# Designing a minibinder against bacterial dihydroorotate dehydrogenase

Target sequence: MLVYKVFIKSDFEFFLIEGETQGTVTDLRDGFIHLSTREQLYSTIKKYFNQYTQVVILAFKEIDLKSKLRWEASRNEELFPHYYDTLRCSQILYKVVLQTRKVKGSSV

Starting binder: MISEERVERVRKRALEFLKNFWKEEFGEVEIELKPRGGSPEELLKAAEELEKVLDTVKDPEKKIILVVVIAGQYSIEITTKAIENA

A model of the two together, with the target as the first chain:
Amino acid sequence: MLVYKVFIKSDFEFFLIEGETQGTVTDLRDGFIHLSTREQLYSTIKKYFNQYTQVVILAFKEIDLKSKLRWEASRNEELFPHYYDTLRCSQILYKVVLQTRKVKGSSV
Amino acid sequence: MISEERVERVRKRALEFLKNFWKEEFGEVEIELKPRGGSPEELLKAAEELEKVLDTVKDPEKKIILVVVIAGQYSIEITTKAIENA
């Protein structure tokens, strides 16, 4: 099973430069790295990344993270994967750079 | 082989969707779907999953996310380059 991290370009570039990350500003504030399942990616991107025209989506194997991965209720009592440790670039299974449409009021 | 034909047909459908999704917002784009290995069985699985998404998911913003993530899961690289008028 795979879990995913969504980054804006600058956060991804910082992750690459450092080789590891303890998370974004939001992750640090919350005390864990926010991850998503494949099925949760759309709602995550729509709700939290709707102002960006590009996102970076990184895939990780759940088994590589599982000792510090916790499935905890978040929005709407849905369980989300929260990672309580450092993500490392060596753990990236694959990367997607996605050009998205900006929300222009009614871009549908 | 019939499975090769299905894989190629679905690949072309995915390419067309990706080009159309980005064309209106960003102009003409060059897109390449390039398998990075993978067995014929894995490519057929990718094609089956992609075909289901292309057929059933109506929201283009949801569809694009699923298409690109499924391609990556099956080791299909998607490279994009804006084609500038030069």
């Amino acid at each position: 099973m795979l879990v995913y991290k969504v980054f804006i370009k600058s956060d991804f570039e910082f992750f690459l430069i450092e080789g590891e990350t303890q998370g974004t500003v939001t992750d640090l504030r919350d005390g864990f790295i926010h991850l998503s399942t494949r099925e949760q990616l759309y709602s995550t991107i729509k709700k939290y990344f709707n102002q960006y025209t590009q996102v970076v989506i990184l895939a990780f194997k759940e088994i590589d993270l599982k000792s510090k991965l916790r499935w905890e209720a978040s929005r709407n009592e849905e369980l989300f994967p929260h990672y309580y440790d450092t993500l490392r670039c060596s753990q990236i299974l694959y990367k997607v750079v996605l050009q998205t449409r900006k929300v222009k009021g009614s871009s549908v | 082989m019939i499975s090769e034909e299905r894989v190629e047909r679905v690949r072309k459908r995915a390419l067309e969707f990706l080009k159309n999704f980005w064309k209106e917002e960003f102009g003409e784009v060059e897109i390449e779907l390039k398998p990075r290995g993978g067995s014929p069985e894995e490519l057929l699985k990718a094609a089956e999953e992609l075909e289901k998404v292309l057929d059933t998911v109506k929201d283009p913003e949801k569809k694009i996310i699923l298409v690109v993530v499924i391609a990556g899961q099956y080791s299909i690289e998607i490279t994009t380059k804006a084609i500038e008028n030069a």

All structures and outcomes here are computed predictions, and none comes from a binding measurement.

## K62M+G72M

Both positions are in the binder's third helix, where K62 rests against target Y42 and G72 only grazes target Y94. The K62M+G72M mutant should bind far less avidly than the starting design. No reliable binding pose emerges. Replacing glycine with a long side chain could crowd the target surface, but the lysine is gone too, so neither substitution can be singled out.

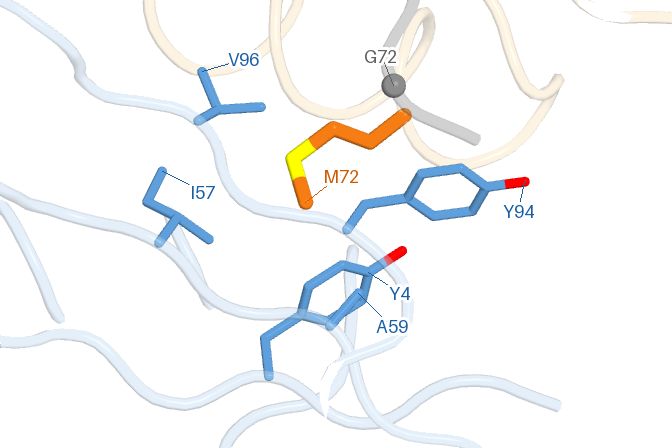
G72M near target Y4, I57, Y94 and V96, with the old side chain in gray, the new one in orange and target residues in blue. In every panel, a dashed line is a polar contact in that particular model; the discussion ignores those that don't recur across predictions.

## T80V

Binder T80 sits in the second strand and has no lasting contact with the target. So here's the deal with T80V: it is predicted to bind about the same. Valine stays off the interface too, which probably explains why trading a hydroxyl for a methyl matters so little. A salt bridge appears between binder E24 and target R101 without an overall gain, and the starting design stays.

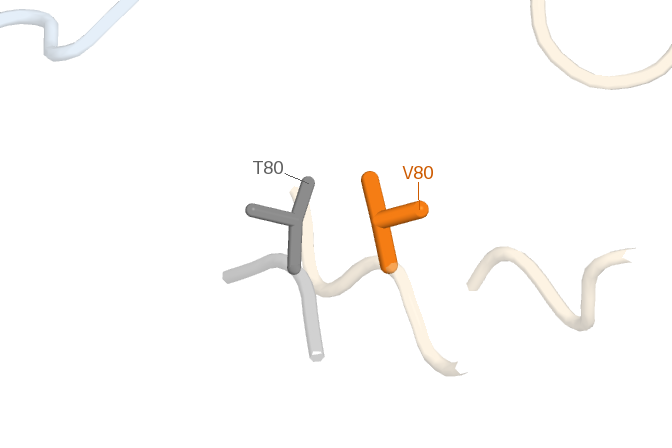
T80V, with no target residue close enough to draw.

## V69Q

Binder V69, in the third helix, nestles against target Y4, R38 and L41, and its backbone hydrogen-bonds to target Y94. If V69Q goes ahead, the starting design is expected to be the better binder by a wide margin. The variant has no dependable pose. Glutamine is longer and polar, and likely suits this snug, largely hydrophobic spot poorly.

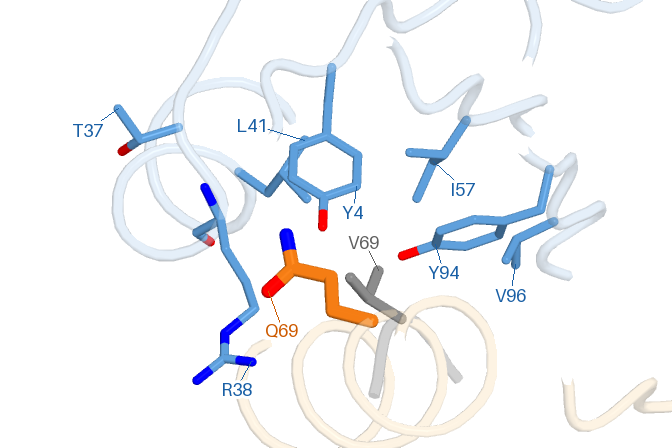
V69Q laid onto the earlier pose, among target Y4, R38, L41, I57, Y94 and V96.

## K62N

This design changes only binder K62, which leans on target Y42. The predicted verdict on K62N is reduced binding. The binder adopts a different pose, in which asparagine makes no persistent target contact. Lysine's methylene groups can lie against an aromatic ring, and asparagine may be too short to do the same.

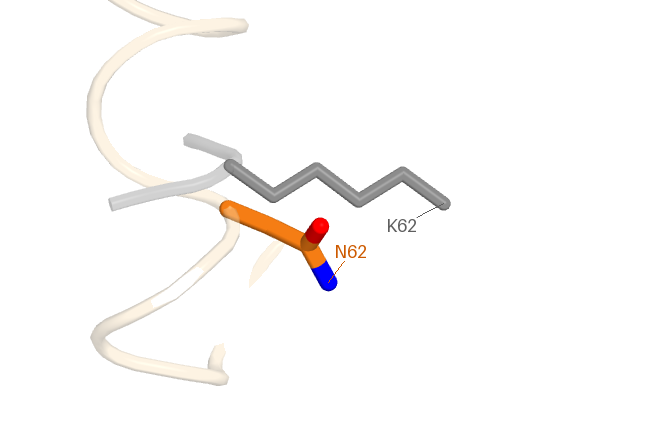
K62N with the old binder laid onto the new pose, and no target residue near enough to show.

## I70P

Binder I70, in the third helix, packs against target R38. Modelled binding deteriorates after I70P, and the binder cannot be placed with confidence. The likely cost is losing isoleucine's bulk beside the arginine. Proline also lacks the backbone NH that a helix needs for regular hydrogen bonding.

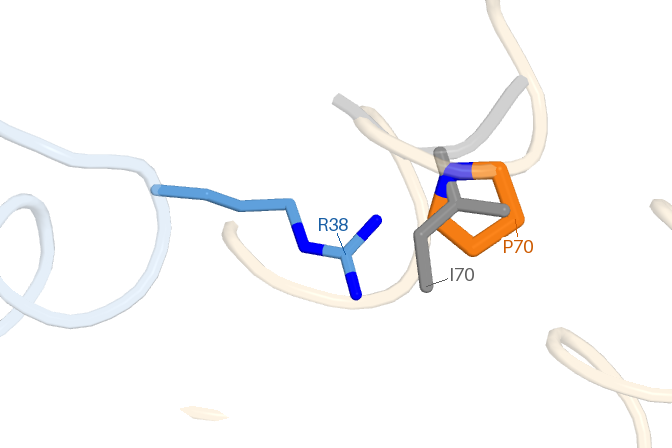
I70P beside target R38, laid onto the earlier pose.

## I70A

Here the same binder isoleucine, the one against target R38, becomes alanine. The I70A mutant should bind much less avidly than the starting design. Again there is no trustworthy pose. Alanine is comfortable in helices, so the two results together point to the missing side chain, which may support both the R38 contact and the binder's own fold. The contacts don't explain why alanine fares worse than proline.

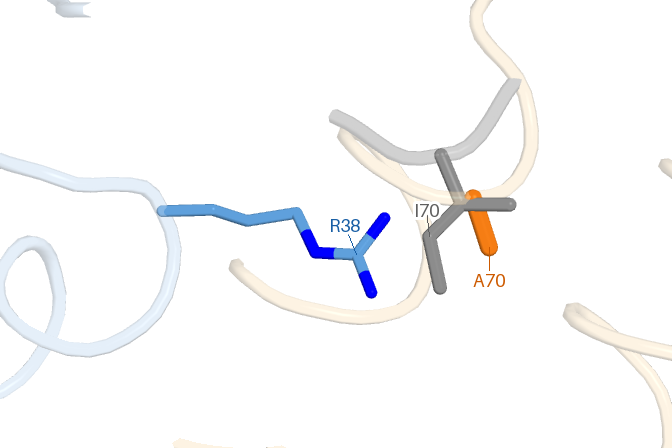
I70A laid onto the earlier pose, next to target R38.

## F26L

Binder F26 lies in the first helix and touches target Q99. Here's the deal with F26L: it is predicted to bind better. Leucine has no stable target contact, so the contacts don't account for the gain. Perhaps the smaller side chain lets the helix settle more comfortably. F26L is carried forward in the best design so far.

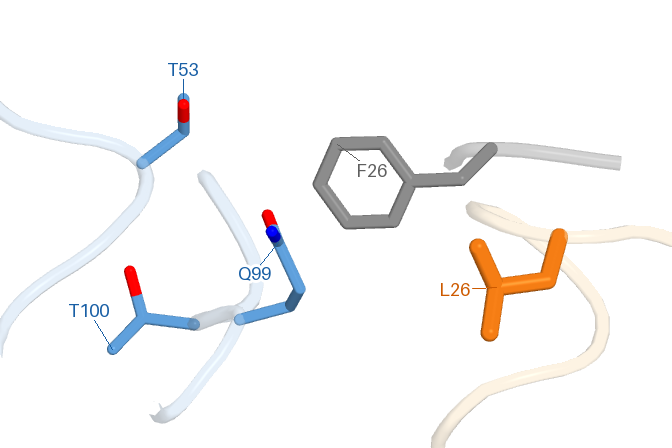
F26L near target T53, Q99 and T100.

## I64Y

Binder I64, in the third helix, just brushes target L98. If I64Y goes ahead, the best design so far is predicted to remain much the stronger binder. No convincing pose is found for the variant. The large aromatic ring may be hard to accommodate as this binder sits, though there are no reliable contacts to confirm that.

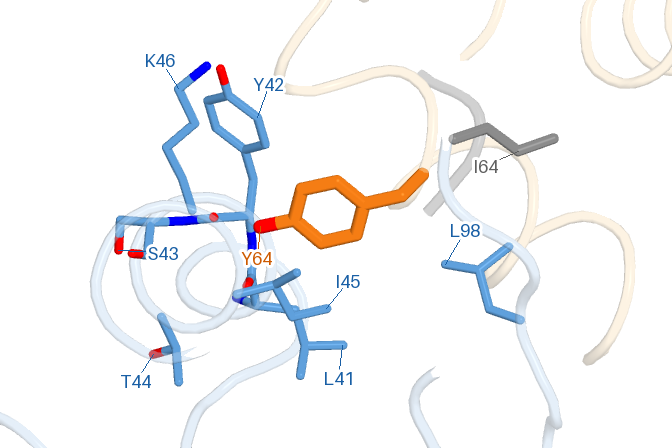
I64Y laid onto the earlier pose, near target L41, Y42, I45, K46 and L98.

## G72V+Q73V

In the binder's third helix, G72 skims target Y94, while Q73 packs against target L2 and Y94 and hydrogen-bonds to target R38. The computed verdict on G72V+Q73V is sharply reduced binding. The pose becomes uncertain. Added bulk at 72, the loss of glutamine's polar group and two neighboring beta-branched residues in a helix are all plausible causes that this design cannot separate.

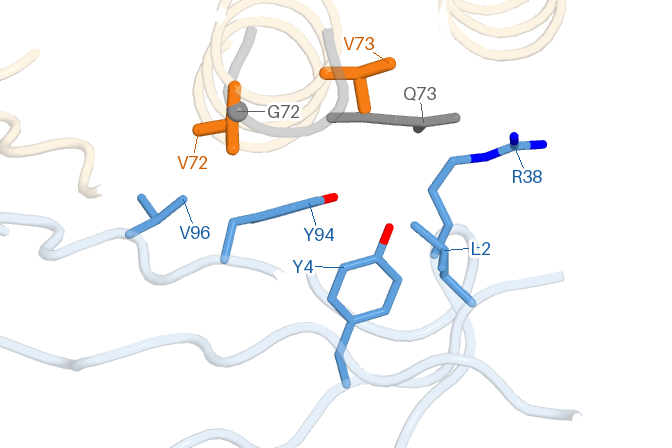
G72V+Q73V with target L2, Y4, R38, Y94 and V96.

## V29A+K62E

Binder V29 is a loop residue with no regular target contact, and binder K62 still lies against target Y42. Predicted binding improves after V29A+K62E. A29 stays off the interface, E62 keeps the Y42 contact, and the pose shifts, with binder I64 now packing on target L98.

Glutamate reaches further than asparagine, and its negative charge may suit a target with several basic residues in this region. Still, the loop change could contribute, so the credit belongs to the pair. Both are carried forward.

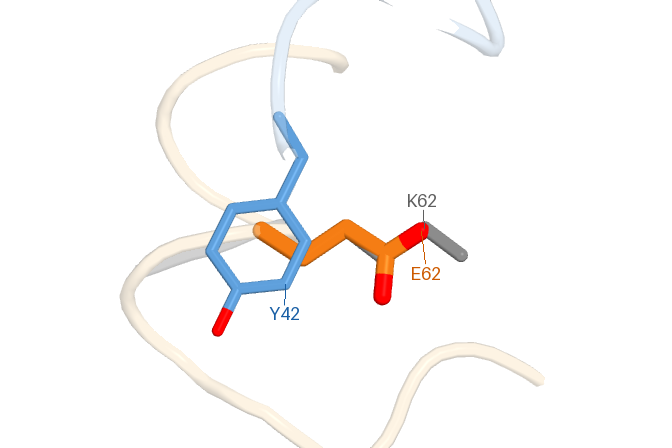
K62E beside target Y42.

## A14V+I64Y

Binder A14 is in the first helix and makes no lasting target contact, while binder I64 now sits against target L98. The A14V+I64Y mutant should bind more avidly than the best design so far.

V14 remains off the interface. Y64 keeps the L98 contact and adds a hydrogen bond to the backbone of target Q99. Binder F21 gains packing on target R101, and binder D59 and E61 on target Y42. In exchange, binder W22 loses its hydrogen bond to that same Q99 backbone, and binder I65 and V69 lose touch with target L41 and I57, respectively.

Why the reversal, when I64Y alone was predicted to do so badly? The pose shift that came with V29A+K62E may have made room for the ring, or V14 may help from within the binder. The designs don't distinguish these explanations. Both substitutions are kept.

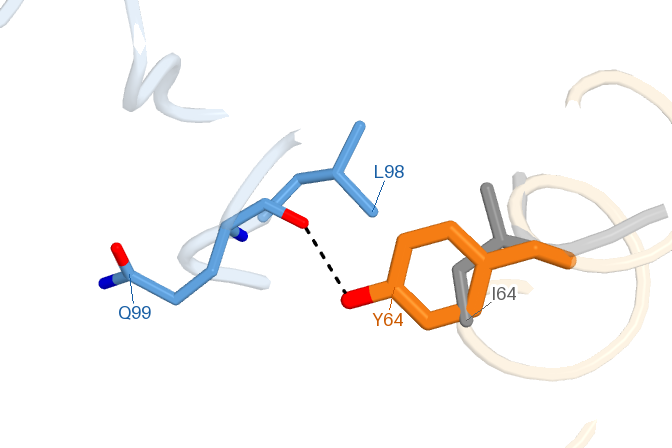
I64Y with target L98 and Q99.

## A71L

Binder A71 is in the third helix but has no consistent contact with the target. So here's the deal with A71L: modelled binding is about the same. Leucine doesn't engage the target either, so its extra hydrophobic surface probably has little to offer. Binder Y64 picks up packing on target Q99, while binder Q73 loses target L2. The substitution is not kept.

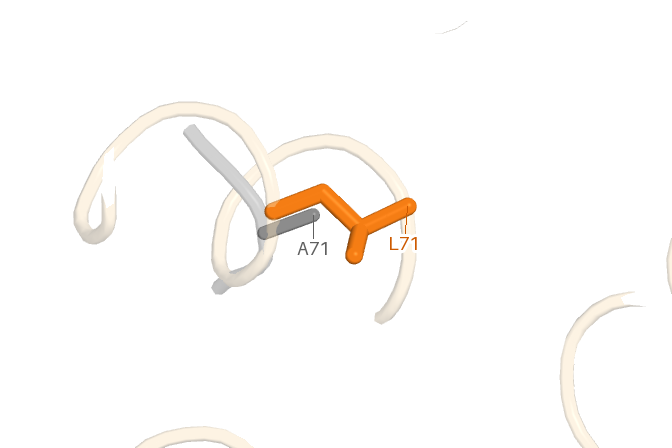
A71L, with no target residue within drawing range.

## Y64V+G72Y

Binder Y64 packs on target L98 and hydrogen-bonds to the target's Q99 backbone, while binder G72 makes glancing contact with target Y94 and V96. If Y64V+G72Y goes ahead, the best design so far is expected to stay the better binder.

Y72 does pack against Y94 and V96, and binder I65 regains target L41. But V64 hardly reaches L98 and has no hydroxyl for the hydrogen bond. Binder F21 also loses its backbone hydrogen bond to target R101, and binder D59 and E61 stop packing on target Y42. These losses seem to outweigh the gains, although either substitution could be driving them.

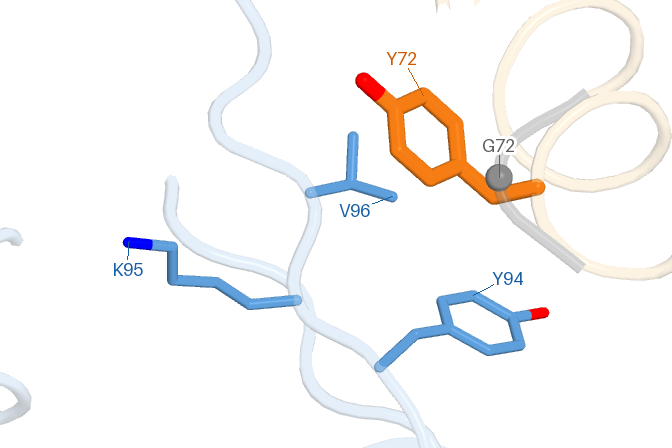
G72Y next to target Y94, K95 and V96.

## W22L

Binder W22, in the first helix, lies against target Q99 and R101. The predicted verdict on W22L is greatly reduced binding. Leucine holds neither contact, and binder F21's backbone hydrogen bond to R101 disappears too. Tryptophan's broad ring suits long glutamine and arginine side chains, and leucine is probably too small to stand in.

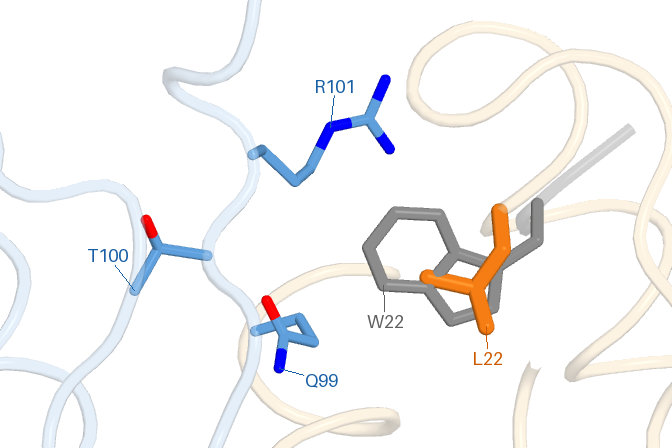
W22L near target Q99, T100 and R101.

## E61D+E62D

Early in the binder's third helix, E61 and E62 both pack on target Y42, and E61 forms a salt bridge with target R101. Computed binding deteriorates severely after E61D+E62D, leaving no credible pose. The charges are unchanged, which suggests that reach matters. Aspartate is one methylene shorter and also less favorable in helices. One or both positions may be responsible.

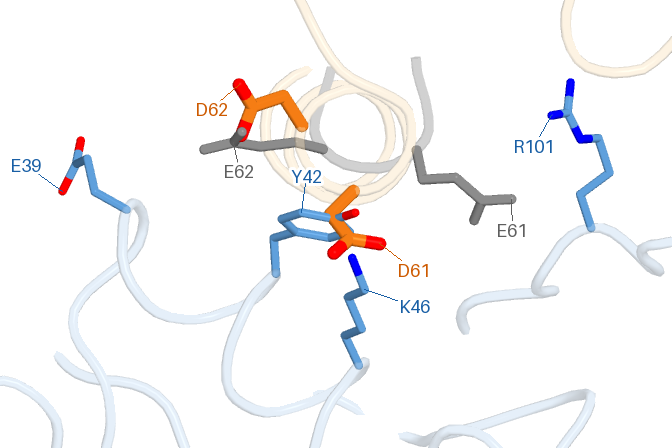
E61D+E62D laid onto the earlier pose, with target E39, Y42, K46 and R101.

## V69F

Binder V69 still contacts target Y4, R38 and L41, with its backbone hydrogen-bonded to target Y94. The V69F mutant should bind far less avidly than the best design so far. Phenylalanine keeps the three packing partners and adds target I57 and V96, but the Y94 hydrogen bond goes, as does binder D59's packing on target Y42. The ring may wedge the helix out of position. Together with V69Q, this suggests a site with little room for anything larger than valine, whether polar or hydrophobic.

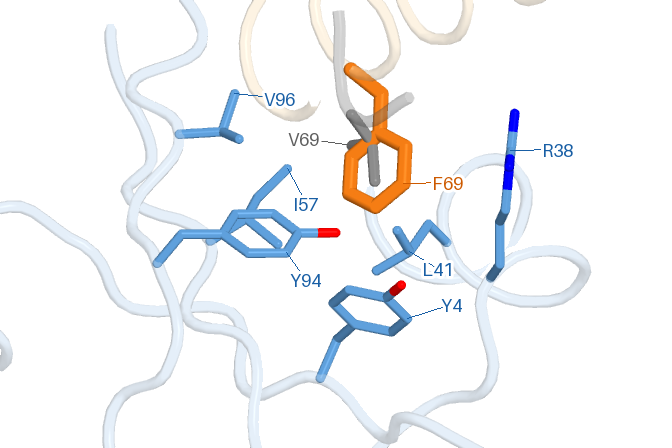
V69F among target Y4, R38, L41, I57, Y94 and V96.

## The final design

The best design overall carries A14V+F26L+V29A+K62E+I64Y. It is predicted to bind far better than the starting design, with a confidently modelled interface.

Final sequence: MISEERVERVRKRVLEFLKNFWKEELGEAEIELKPRGGSPEELLKAAEELEKVLDTVKDPEEKYILVVVIAGQYSIEITTKAIENA

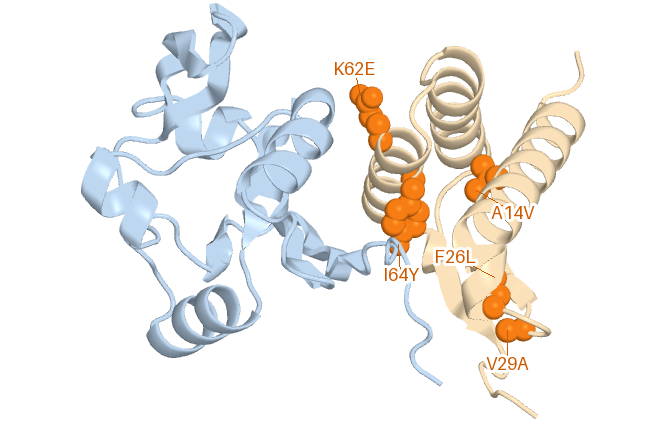
The whole final complex, with the target in pale blue, the binder in pale orange and side chains that differ from the start as orange spheres.

## What the predictions favor against this target

The binder's third helix carries most of the interface. The predictions favor a compact valine at binder 69, against target Y4, R38 and L41, and isoleucine at binder 70, against target R38. Binder I65, L66 and V68 extend the packing across target Y42, I45, R38, V96 and L98, and binder E49 forms a salt bridge with R38, though none of these four was varied.

Around target Y42, the favored arrangement is glutamate at binder 61 and 62, supported by binder D59, with E61 also reaching target R101. The target's L98 to R101 stretch is met by aromatics: binder F21, W22 and Y64. The tyrosine is favored only in the company of the other retained substitutions.

The predictions argue against enlarging binder 69, putting alanine or proline at 70, and shortening the side chains at 22, 62 or the 61/62 pair. Keeping binder G72 and Q73 is the cautious choice, since every design that changed them is predicted to bind worse, though always with a second substitution present. Extra contacts alone are a poor guide: V69F adds some and is predicted to weaken binding, while F26L gives one up and is predicted to strengthen it.